# Nanobody substitutions against a Helicobacter integrase DNA-binding domain

The target came from an integrase DNA-binding domain-containing protein of Helicobacter sp. 13S00482-2, and the binder was a 125-residue nanobody.

Target sequence: MTELEIKNAKPKEKDYFLSDIKGLRLLVHHLGYKYWQYRYTHQKRRKLINLGSYPHVSLLQARKKALEYQELILNH

Starting nanobody: DVQLVESGGGLVQPGGSLRLSCAASGRSFSELDLGWFRQAPGKEREFVVAINSDDWEEDAVSLEGRFTISRDNAKNTVYLQINSLRPEDTAVYYCASLSDFHAIFPRPNLGVAYWGQGTLVTVSS

Folding the sequences together gives this model.
Amino acid sequence: MTELEIKNAKPKEKDYFLSDIKGLRLLVHHLGYKYWQYRYTHQKRRKLINLGSYPHVSLLQARKKALEYQELILNH
Amino acid sequence: DVQLVESGGGLVQPGGSLRLSCAASGRSFSELDLGWFRQAPGKEREFVVAINSDDWEEDAVSLEGRFTISRDNAKNTVYLQINSLRPEDTAVYYCASLSDFHAIFPRPNLGVAYWGQGTLVTVSS
């Protein structure tokens, strides 16, 4: 995804998501909030980590955080 | 409407483990989104961990994975497993049903529908 796509993402009646690199997505909340989420499976459990709010956490920062979590999960 | 009753609190030593239970009454338990929160003395109530009806789990990053949520739909019960207990984990722990699973971080009050009465966990030597 691009910063422009994120800026232009408008809230809808239901929450929706913009996908990026593996595991990383942006939640576009129906009330207008935008949160970075990282999703993974560990020991057959579905895990979700909130990486912070857009725009305080930029797309580049969110990608960095997601890659750091991906590294940690692969080593465990 | 949903009623929630926590149990399992008590006095534990640092490094110990404890499992809290929350019995939910009402219809459609398997469709509920559920969470655990806590309030330490003199602090605001804070998010600990949640599970939605699709079994996606979200936990507070600051708690370093020491808290695990699970649910048993046959018993209408959600559990909180607390491991490697520390004195700073001393708090009243609350079960909650969630109206908006994705709204609880960083705004826990925005996403909660019903609160339980709480169960006290004390961690001291």

The site lay mostly on the target's strands. The nanobody's CDR2 loop paired backbone to backbone with a basic stretch, target Arg45 to Leu48, while CDR3 covered a ring-rich patch including target Phe17, His29, Tyr33 and Tyr35.

All structures and outcomes here were computed, and none was confirmed by experiment. Numbering is sequential along each chain, with no antibody scheme. Target residues are always labelled as such; all others are the binder's.

## Design 1: aspartate 59 to leucine, aspartate 100 to threonine, arginine 107 to aspartate

In the starting nanobody, Asp59 of CDR2 grazed target Leu48. In CDR3, Asp100 hydrogen-bonded to target His29, and Arg107 to target Tyr33. This variant was predicted to lose affinity, so the start remained the current lead. Leu59 added no contact and both hydrogen bonds vanished, which probably accounted for the loss.

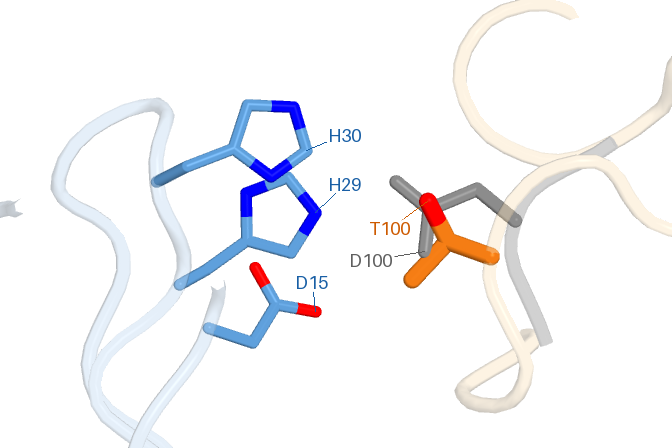
Aspartate 100 (gray) to threonine (orange), with target Asp15, His29 and His30 in blue. In every panel, a dashed line is a polar contact in that particular model; the text counts only contacts that most of the models share.

## Design 2: tryptophan 56, aspartate 100 and proline 106, each to tyrosine

Trp56 in CDR2 lay against target Arg39, Arg46 and Lys47. In CDR3, Asp100 held target His29 and Pro106 met target Tyr35. The three tyrosines were predicted to strongly disfavor complex formation. Tyr100 hydrogen-bonded to target Asp15 and Tyr106 reached target Asn50, apparently too little to offset losing the bond to target His29 and Trp56's contact with target Lys47.

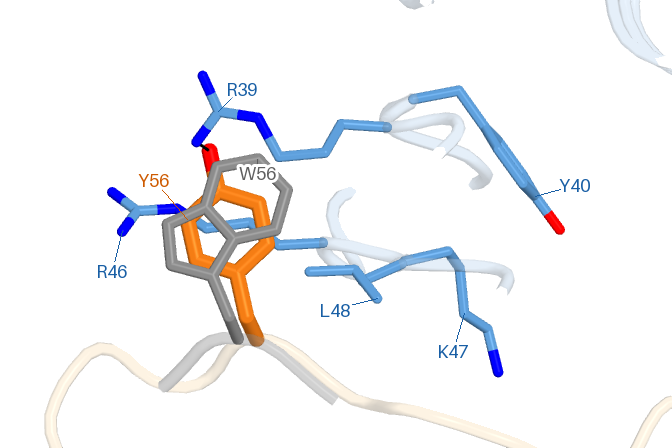
Tryptophan 56 to tyrosine, beside target Arg39, Arg46 and Lys47.

## Design 3: aspartate 100 to tryptophan, leucine 110 to valine

Asp100 bonded to target His29, while Leu110, later in CDR3, brushed target Tyr33. My guess from the modelling is that this pair greatly weakened binding. No reliable bound arrangement emerged, leaving no contacts to explain why.

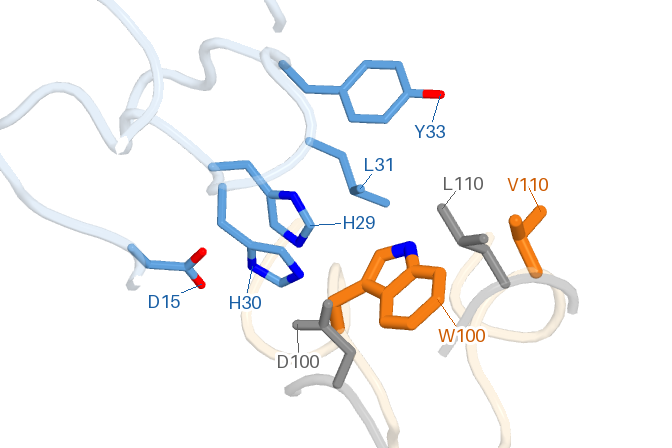
Aspartate 100 to tryptophan and leucine 110 to valine, with target His29, Leu31 and Tyr33.

## Design 4: glutamate 58 to leucine, phenylalanine 105 to glutamine

Glu58 in CDR2 rested on target Leu48, and Phe105 in CDR3 on target Asn50. By the model's reckoning, this variant was a stronger binder, and it became the current lead.

Leu58 touched target Leu48 and Ile49, while Gln105 only skimmed target Asn50. Framework Val61 gained target Ile49 and Tyr69, and Phe101 gained target Leu48. Leucine plausibly suited these nonpolar neighbors better than a carboxylate, although neither substitution was tested alone.

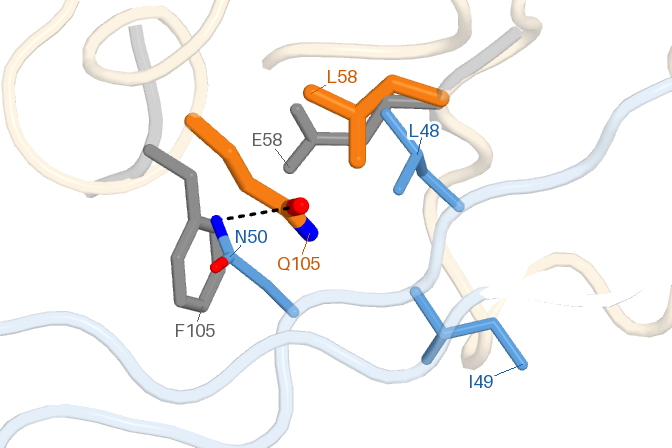
Glutamate 58 to leucine and phenylalanine 105 to glutamine, with target Leu48, Ile49 and Asn50.

## Design 5: aspartate 100 to arginine, leucine 110 to lysine

Asp100 bonded to target His29 but sat near the like charge of target Asp15; Leu110 now touched target Leu31. The doubly basic variant lost much of its predicted affinity. Arg100 formed no salt bridge and merely grazed target His30, while Lys110 found no steady partner. Removing the repulsion apparently could not repay the lost contacts.

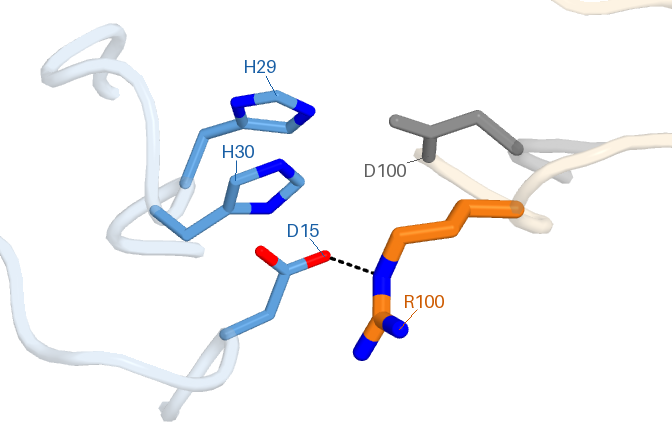
Aspartate 100 to arginine, near target Asp15, His29 and His30.

## Design 6: aspartate 100 to glycine, leucine 110 to methionine

These substitutions replaced the same partners of target His29 and Leu31. In the model, they heavily disfavored complex formation. Neither new residue kept a lasting contact, the binder shifted, and Leu58 and Val61 left target Ile49. With no side chain, glycine may have left CDR3 poorly anchored.

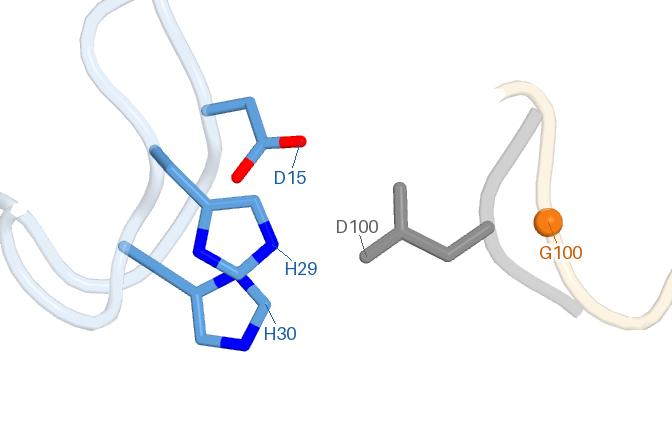
Aspartate 100 to glycine, near target Asp15, His29 and His30.

## Design 7: aspartate 54 to asparagine, alanine 103 to glycine

Asp54 in CDR2 shared a backbone hydrogen bond with target Arg46, and Ala103 in CDR3 lightly touched target His29 and Tyr35. Going by the prediction, I would guess that binding weakened sharply. Asn54 kept its bond and Gly103 gained a backbone bond with target Asn50, but packing on target Ile49 and Tyr69 disappeared. A looser loop, or less negative charge beside the basic stretch, could have contributed.

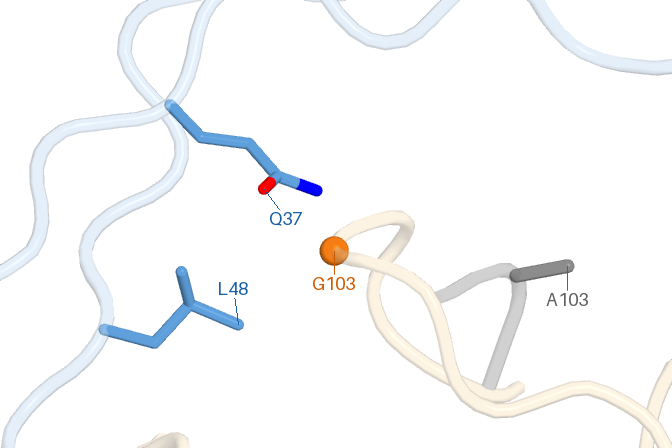
Alanine 103 to glycine, with target Gln37 and Leu48 and the old binder overlaid on the new pose.

## Design 8: histidine 102 to aspartate, arginine 107 to histidine, asparagine 109 to arginine

Within CDR3, His102 touched target Phe17 and Leu27 and hydrogen-bonded to target Gln37. Arg107 lay on target Tyr33 and now bonded to target Tyr35; Asn109 had no steady partner. The model rated this variant about as good a binder as the current lead, which stayed.

Both hydrogen bonds survived, and Arg109 remained unengaged. His107 packed against both tyrosines, perhaps balancing lost contacts with target Phe17, Ile49 and Tyr69 and Asp102's closeness to target Asp15.

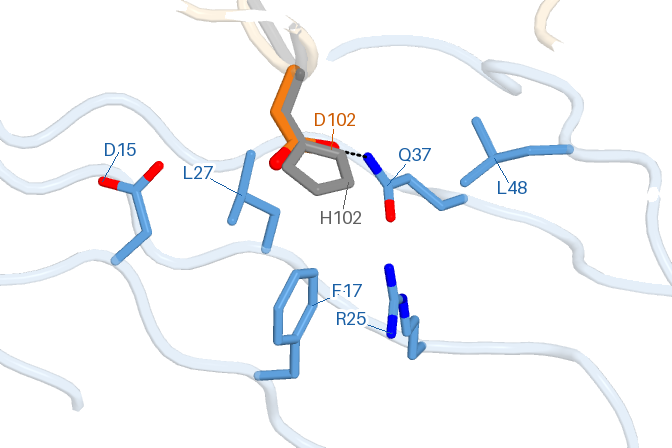
Histidine 102 to aspartate, among target Asp15, Phe17, Leu27 and Gln37.

## Design 9: tryptophan 56 to aspartate, proline 106 to valine

Trp56 spanned target Arg39, Arg46, Lys47 and Leu48, and Pro106 sat on target Tyr35. This variant lost affinity in the prediction. Val106 preserved its contact, but Asp56 offered only a salt bridge to target Arg46. A broad ring across those long side chains seemed worth more than charge pairing.

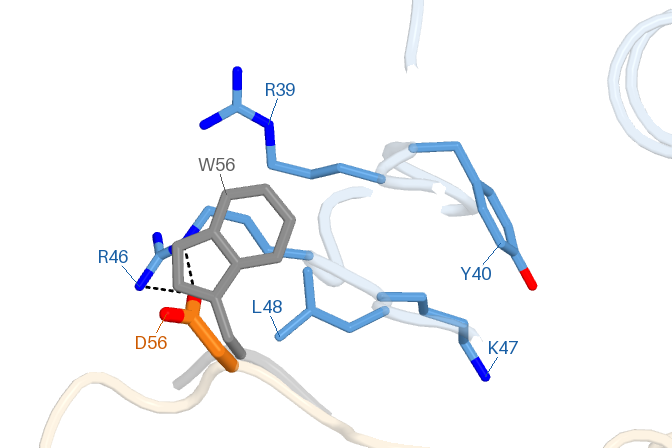
Tryptophan 56 to aspartate, beside target Arg39, Arg46, Lys47 and Leu48.

## Design 10: leucine 58 to isoleucine, leucine 110 to tyrosine

Leu58 contacted target Leu48 and Ile49, and Leu110 target Leu31. As modelled, the pair left complex formation essentially unaffected, and it was not kept. Tyr110 added target His29, whereas Ile58 lost target Ile49, and Val61 and Asp100 also lost packing. Gains and losses may have cancelled.

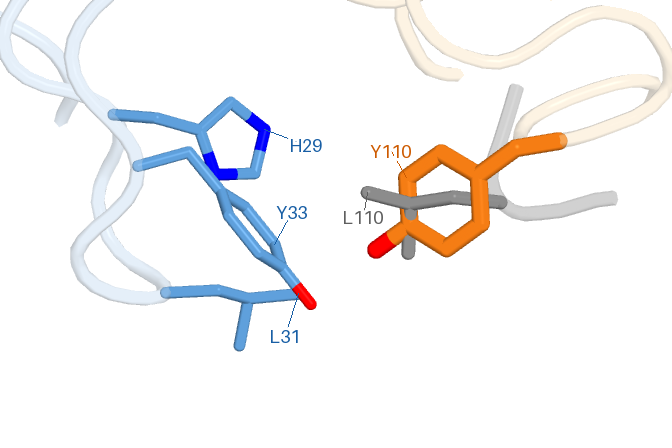
Leucine 110 to tyrosine, with target His29, Leu31 and Tyr33.

## Design 11: aspartate 59 to asparagine, arginine 107 to lysine, leucine 110 to phenylalanine

In the current lead, Asp59 formed a salt bridge with target Lys47 and paired backbones with target Leu48. Arg107 engaged target Tyr33 and Tyr35, and Leu110 target Leu31. My reading of the prediction is that binding weakened. Phe110 kept its contact, but Asn59 lacked the salt bridge and Lys107 the hydrogen bond to target Tyr35, both plausible costs.

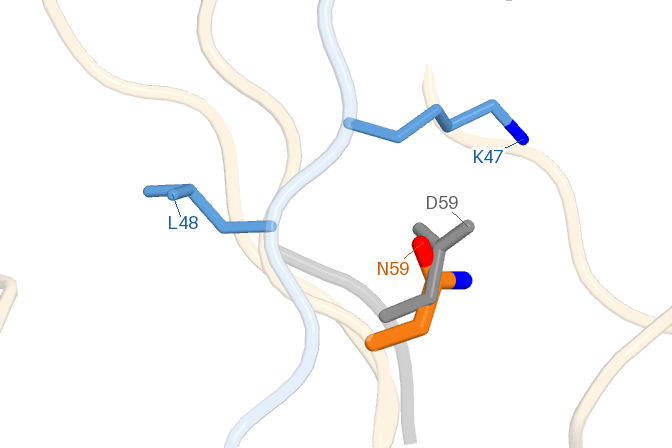
Aspartate 59 to asparagine, beside target Lys47 and Leu48.

## Design 12: glutamate 57 to aspartate, arginine 107 to proline

Glu57 in CDR2 formed salt bridges with target Arg45 and Lys47 and backbone bonds with target Arg46 and Leu48. Arg107 held target Tyr33 and Tyr35. By the model's reckoning, this was a far weaker binder than the current lead. Asp57 retained its interactions, but Pro107 lost both tyrosines, and His102 and Leu110 lost packing too. Proline's constrained backbone may have distorted CDR3.

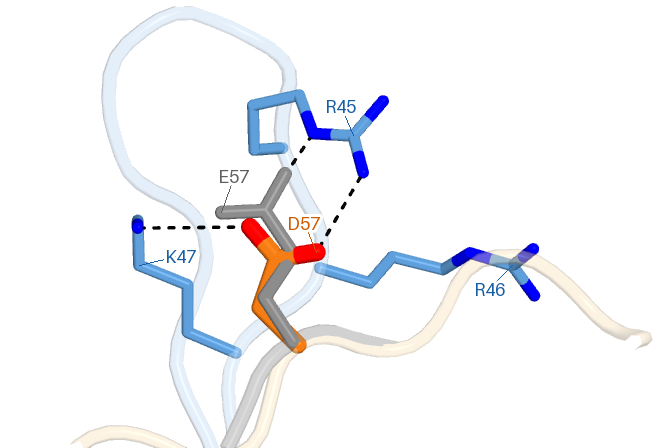
Glutamate 57 to aspartate, with target Arg45, Arg46 and Lys47.

## Design 13: proline 106 to glycine, leucine 110 to valine

Pro106 leaned on target Tyr35, and Leu110 on target Leu31. The variant's computed affinity fell. Neither smaller residue held a contact, and Arg107's hydrogen bond moved from target Tyr35 to target Tyr33. The trimmed side chains probably no longer reached the surface.

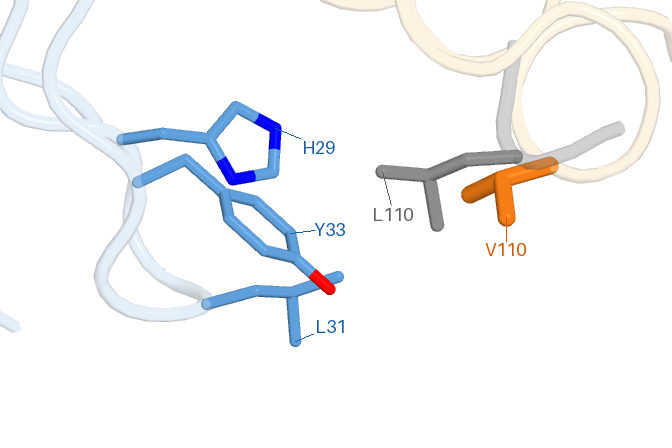
Leucine 110 to valine, with target His29, Leu31 and Tyr33.

## Design 14: aspartate 55 to tryptophan, alanine 103 to isoleucine

Asp55 in CDR2 grazed target Arg46, and Ala103 scarcely reached target His29 and Tyr35. The pair was predicted to favor complex formation, making this design the current lead.

Trp55 remained peripheral, while Ile103 settled against both target rings, though Leu110 left target Leu31. A larger nonpolar side chain probably filled space that alanine had left open, but Trp55 may also have contributed.

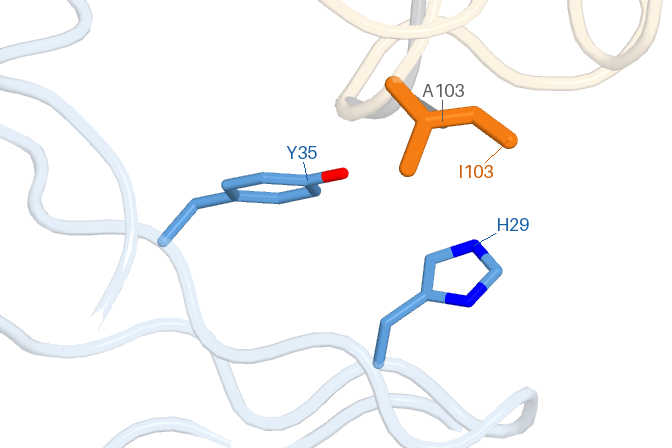
Alanine 103 to isoleucine, with target His29 and Tyr35.

## Design 15: phenylalanine 101 to glutamine, isoleucine 103 to leucine, arginine 107 to lysine

In CDR3, Phe101 covered target Leu48, Ile103 target His29 and Tyr35, and Arg107 target Tyr33 and Tyr35. My guess, following the model, is that these substitutions weakened binding. All three positions lost their packing, and Asp100 lost its bond to target His29. New hydrogen bonds from His102 and Leu103 apparently did not compensate.

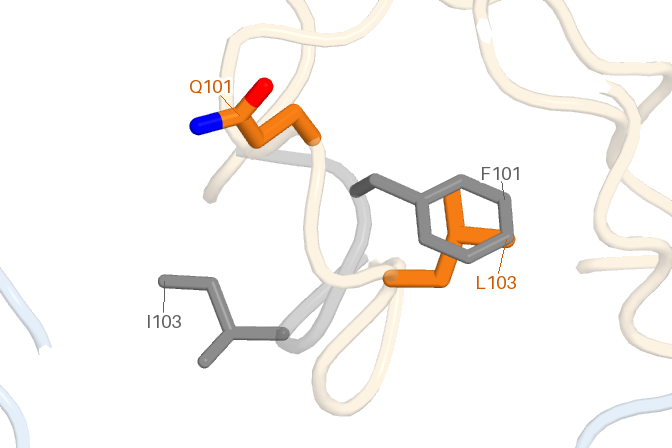
Isoleucine 103 to leucine and phenylalanine 101 to glutamine, with the old binder overlaid on the new pose.

## Design 16: aspartate 59 to leucine, proline 106 to tyrosine, arginine 107 to histidine

Asp59 paired with the charge of target Lys47, Pro106 touched target Tyr35, and Arg107 engaged target Tyr33 and Tyr35. The model judged this variant a stronger binder, and it took over as the current lead.

Leu59 traded the salt bridge for packing on target Lys47 and Ile49, keeping its backbone bond. Tyr106 spanned target Tyr35 and Asn50, His107 lay against both tyrosines while bonding to target Tyr35, and Gln105 hydrogen-bonded to target Asn50. Broader packing was the likely benefit. Each substitution had appeared in a discarded design, suggesting that the surrounding sequence mattered.

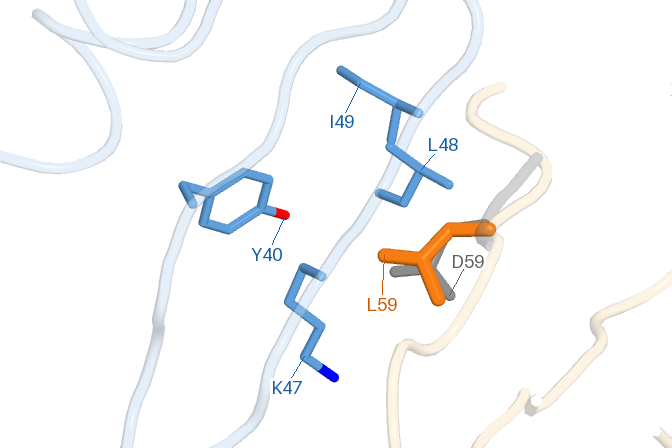
Aspartate 59 to leucine, with target Tyr40, Lys47, Leu48 and Ile49.

## Design 17: leucine 59 to phenylalanine, aspartate 100 to glycine, leucine 110 to histidine

Leu59 rested on target Lys47 and Ile49, Asp100 bonded to target His29, and Leu110 now touched target Tyr33. This variant was predicted to lose affinity. Phe59 added target Tyr40 and His110 hydrogen-bonded to target Tyr33, but Gly100 let go of target His29, which probably outweighed those gains.

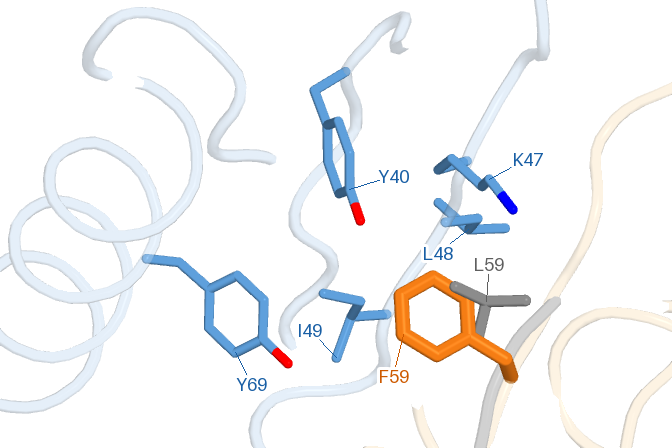
Leucine 59 to phenylalanine, among target Tyr40, Lys47, Ile49 and Tyr69.

## Design 18: leucine 59 to aspartate, glutamine 105 to proline

Leu59 covered target Lys47 and Ile49 and paired backbones with target Leu48; Gln105 bonded to target Asn50. According to the model, these substitutions likely disfavored complex formation. Asp59 regained its salt bridge but lost the packing and backbone bond, while Pro105 touched target Asn50 without bonding. Framework Val61 and Ile69 also lost contacts, seemingly more in all than a salt bridge could replace.

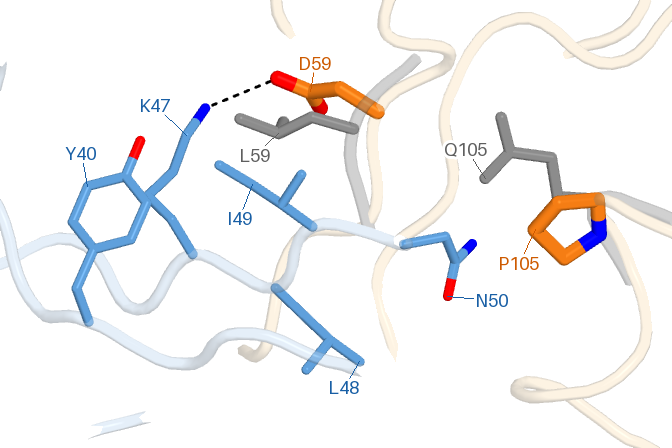
Leucine 59 to aspartate and glutamine 105 to proline, with target Lys47, Leu48, Ile49 and Asn50.

## The resulting nanobody

Design 16 was the best overall, with far stronger predicted binding than the start. It carried Leu58 and Gln105 from design 4, Trp55 and Ile103 from design 14, and its own Leu59, Tyr106 and His107.

Final sequence: DVQLVESGGGLVQPGGSLRLSCAASGRSFSELDLGWFRQAPGKEREFVVAINSDWWELLAVSLEGRFTISRDNAKNTVYLQINSLRPEDTAVYYCASLSDFHIIQYHPNLGVAYWGQGTLVTVSS

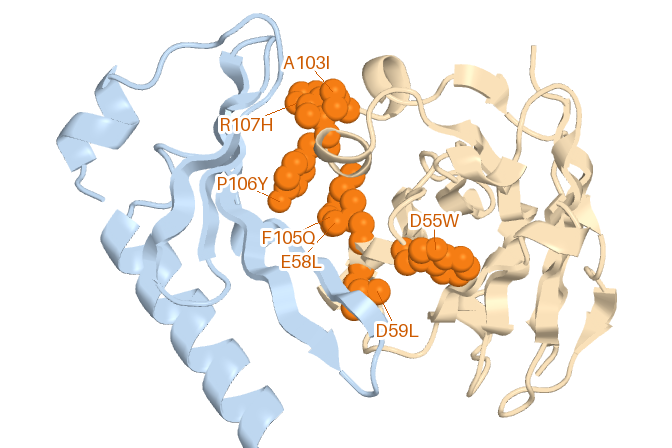
The whole final complex, with the target pale blue, the binder pale orange and side chains that differ from the start as orange spheres.

## What this target wants from a binder

Substitutions always came in groups, so single-position preferences are inferences. Along target Arg45 to Ile49, the predictions favored backbone pairing supported by a broad aromatic at binder position 56, an acid at 57, and nonpolar side chains at 58, 59, 61 and 101.

Over the ring-rich patch, they favored Asp100 bonding to target His29, a hydrogen-bond partner for target Gln37 at 102, and isoleucine at 103. Glutamine at 105 suited target Asn50, while rings at 106 and 107 together covered target Tyr33 and Tyr35.

The predictions argued against replacing Asp100 despite its acidic neighbor, since every design that did so fared worse. They also discouraged glycine at 103 or 106, and aspartate, lysine or proline at 107. Even beside the basic stretch, they preferred packing at 56 and 59 to an aspartate salt bridge.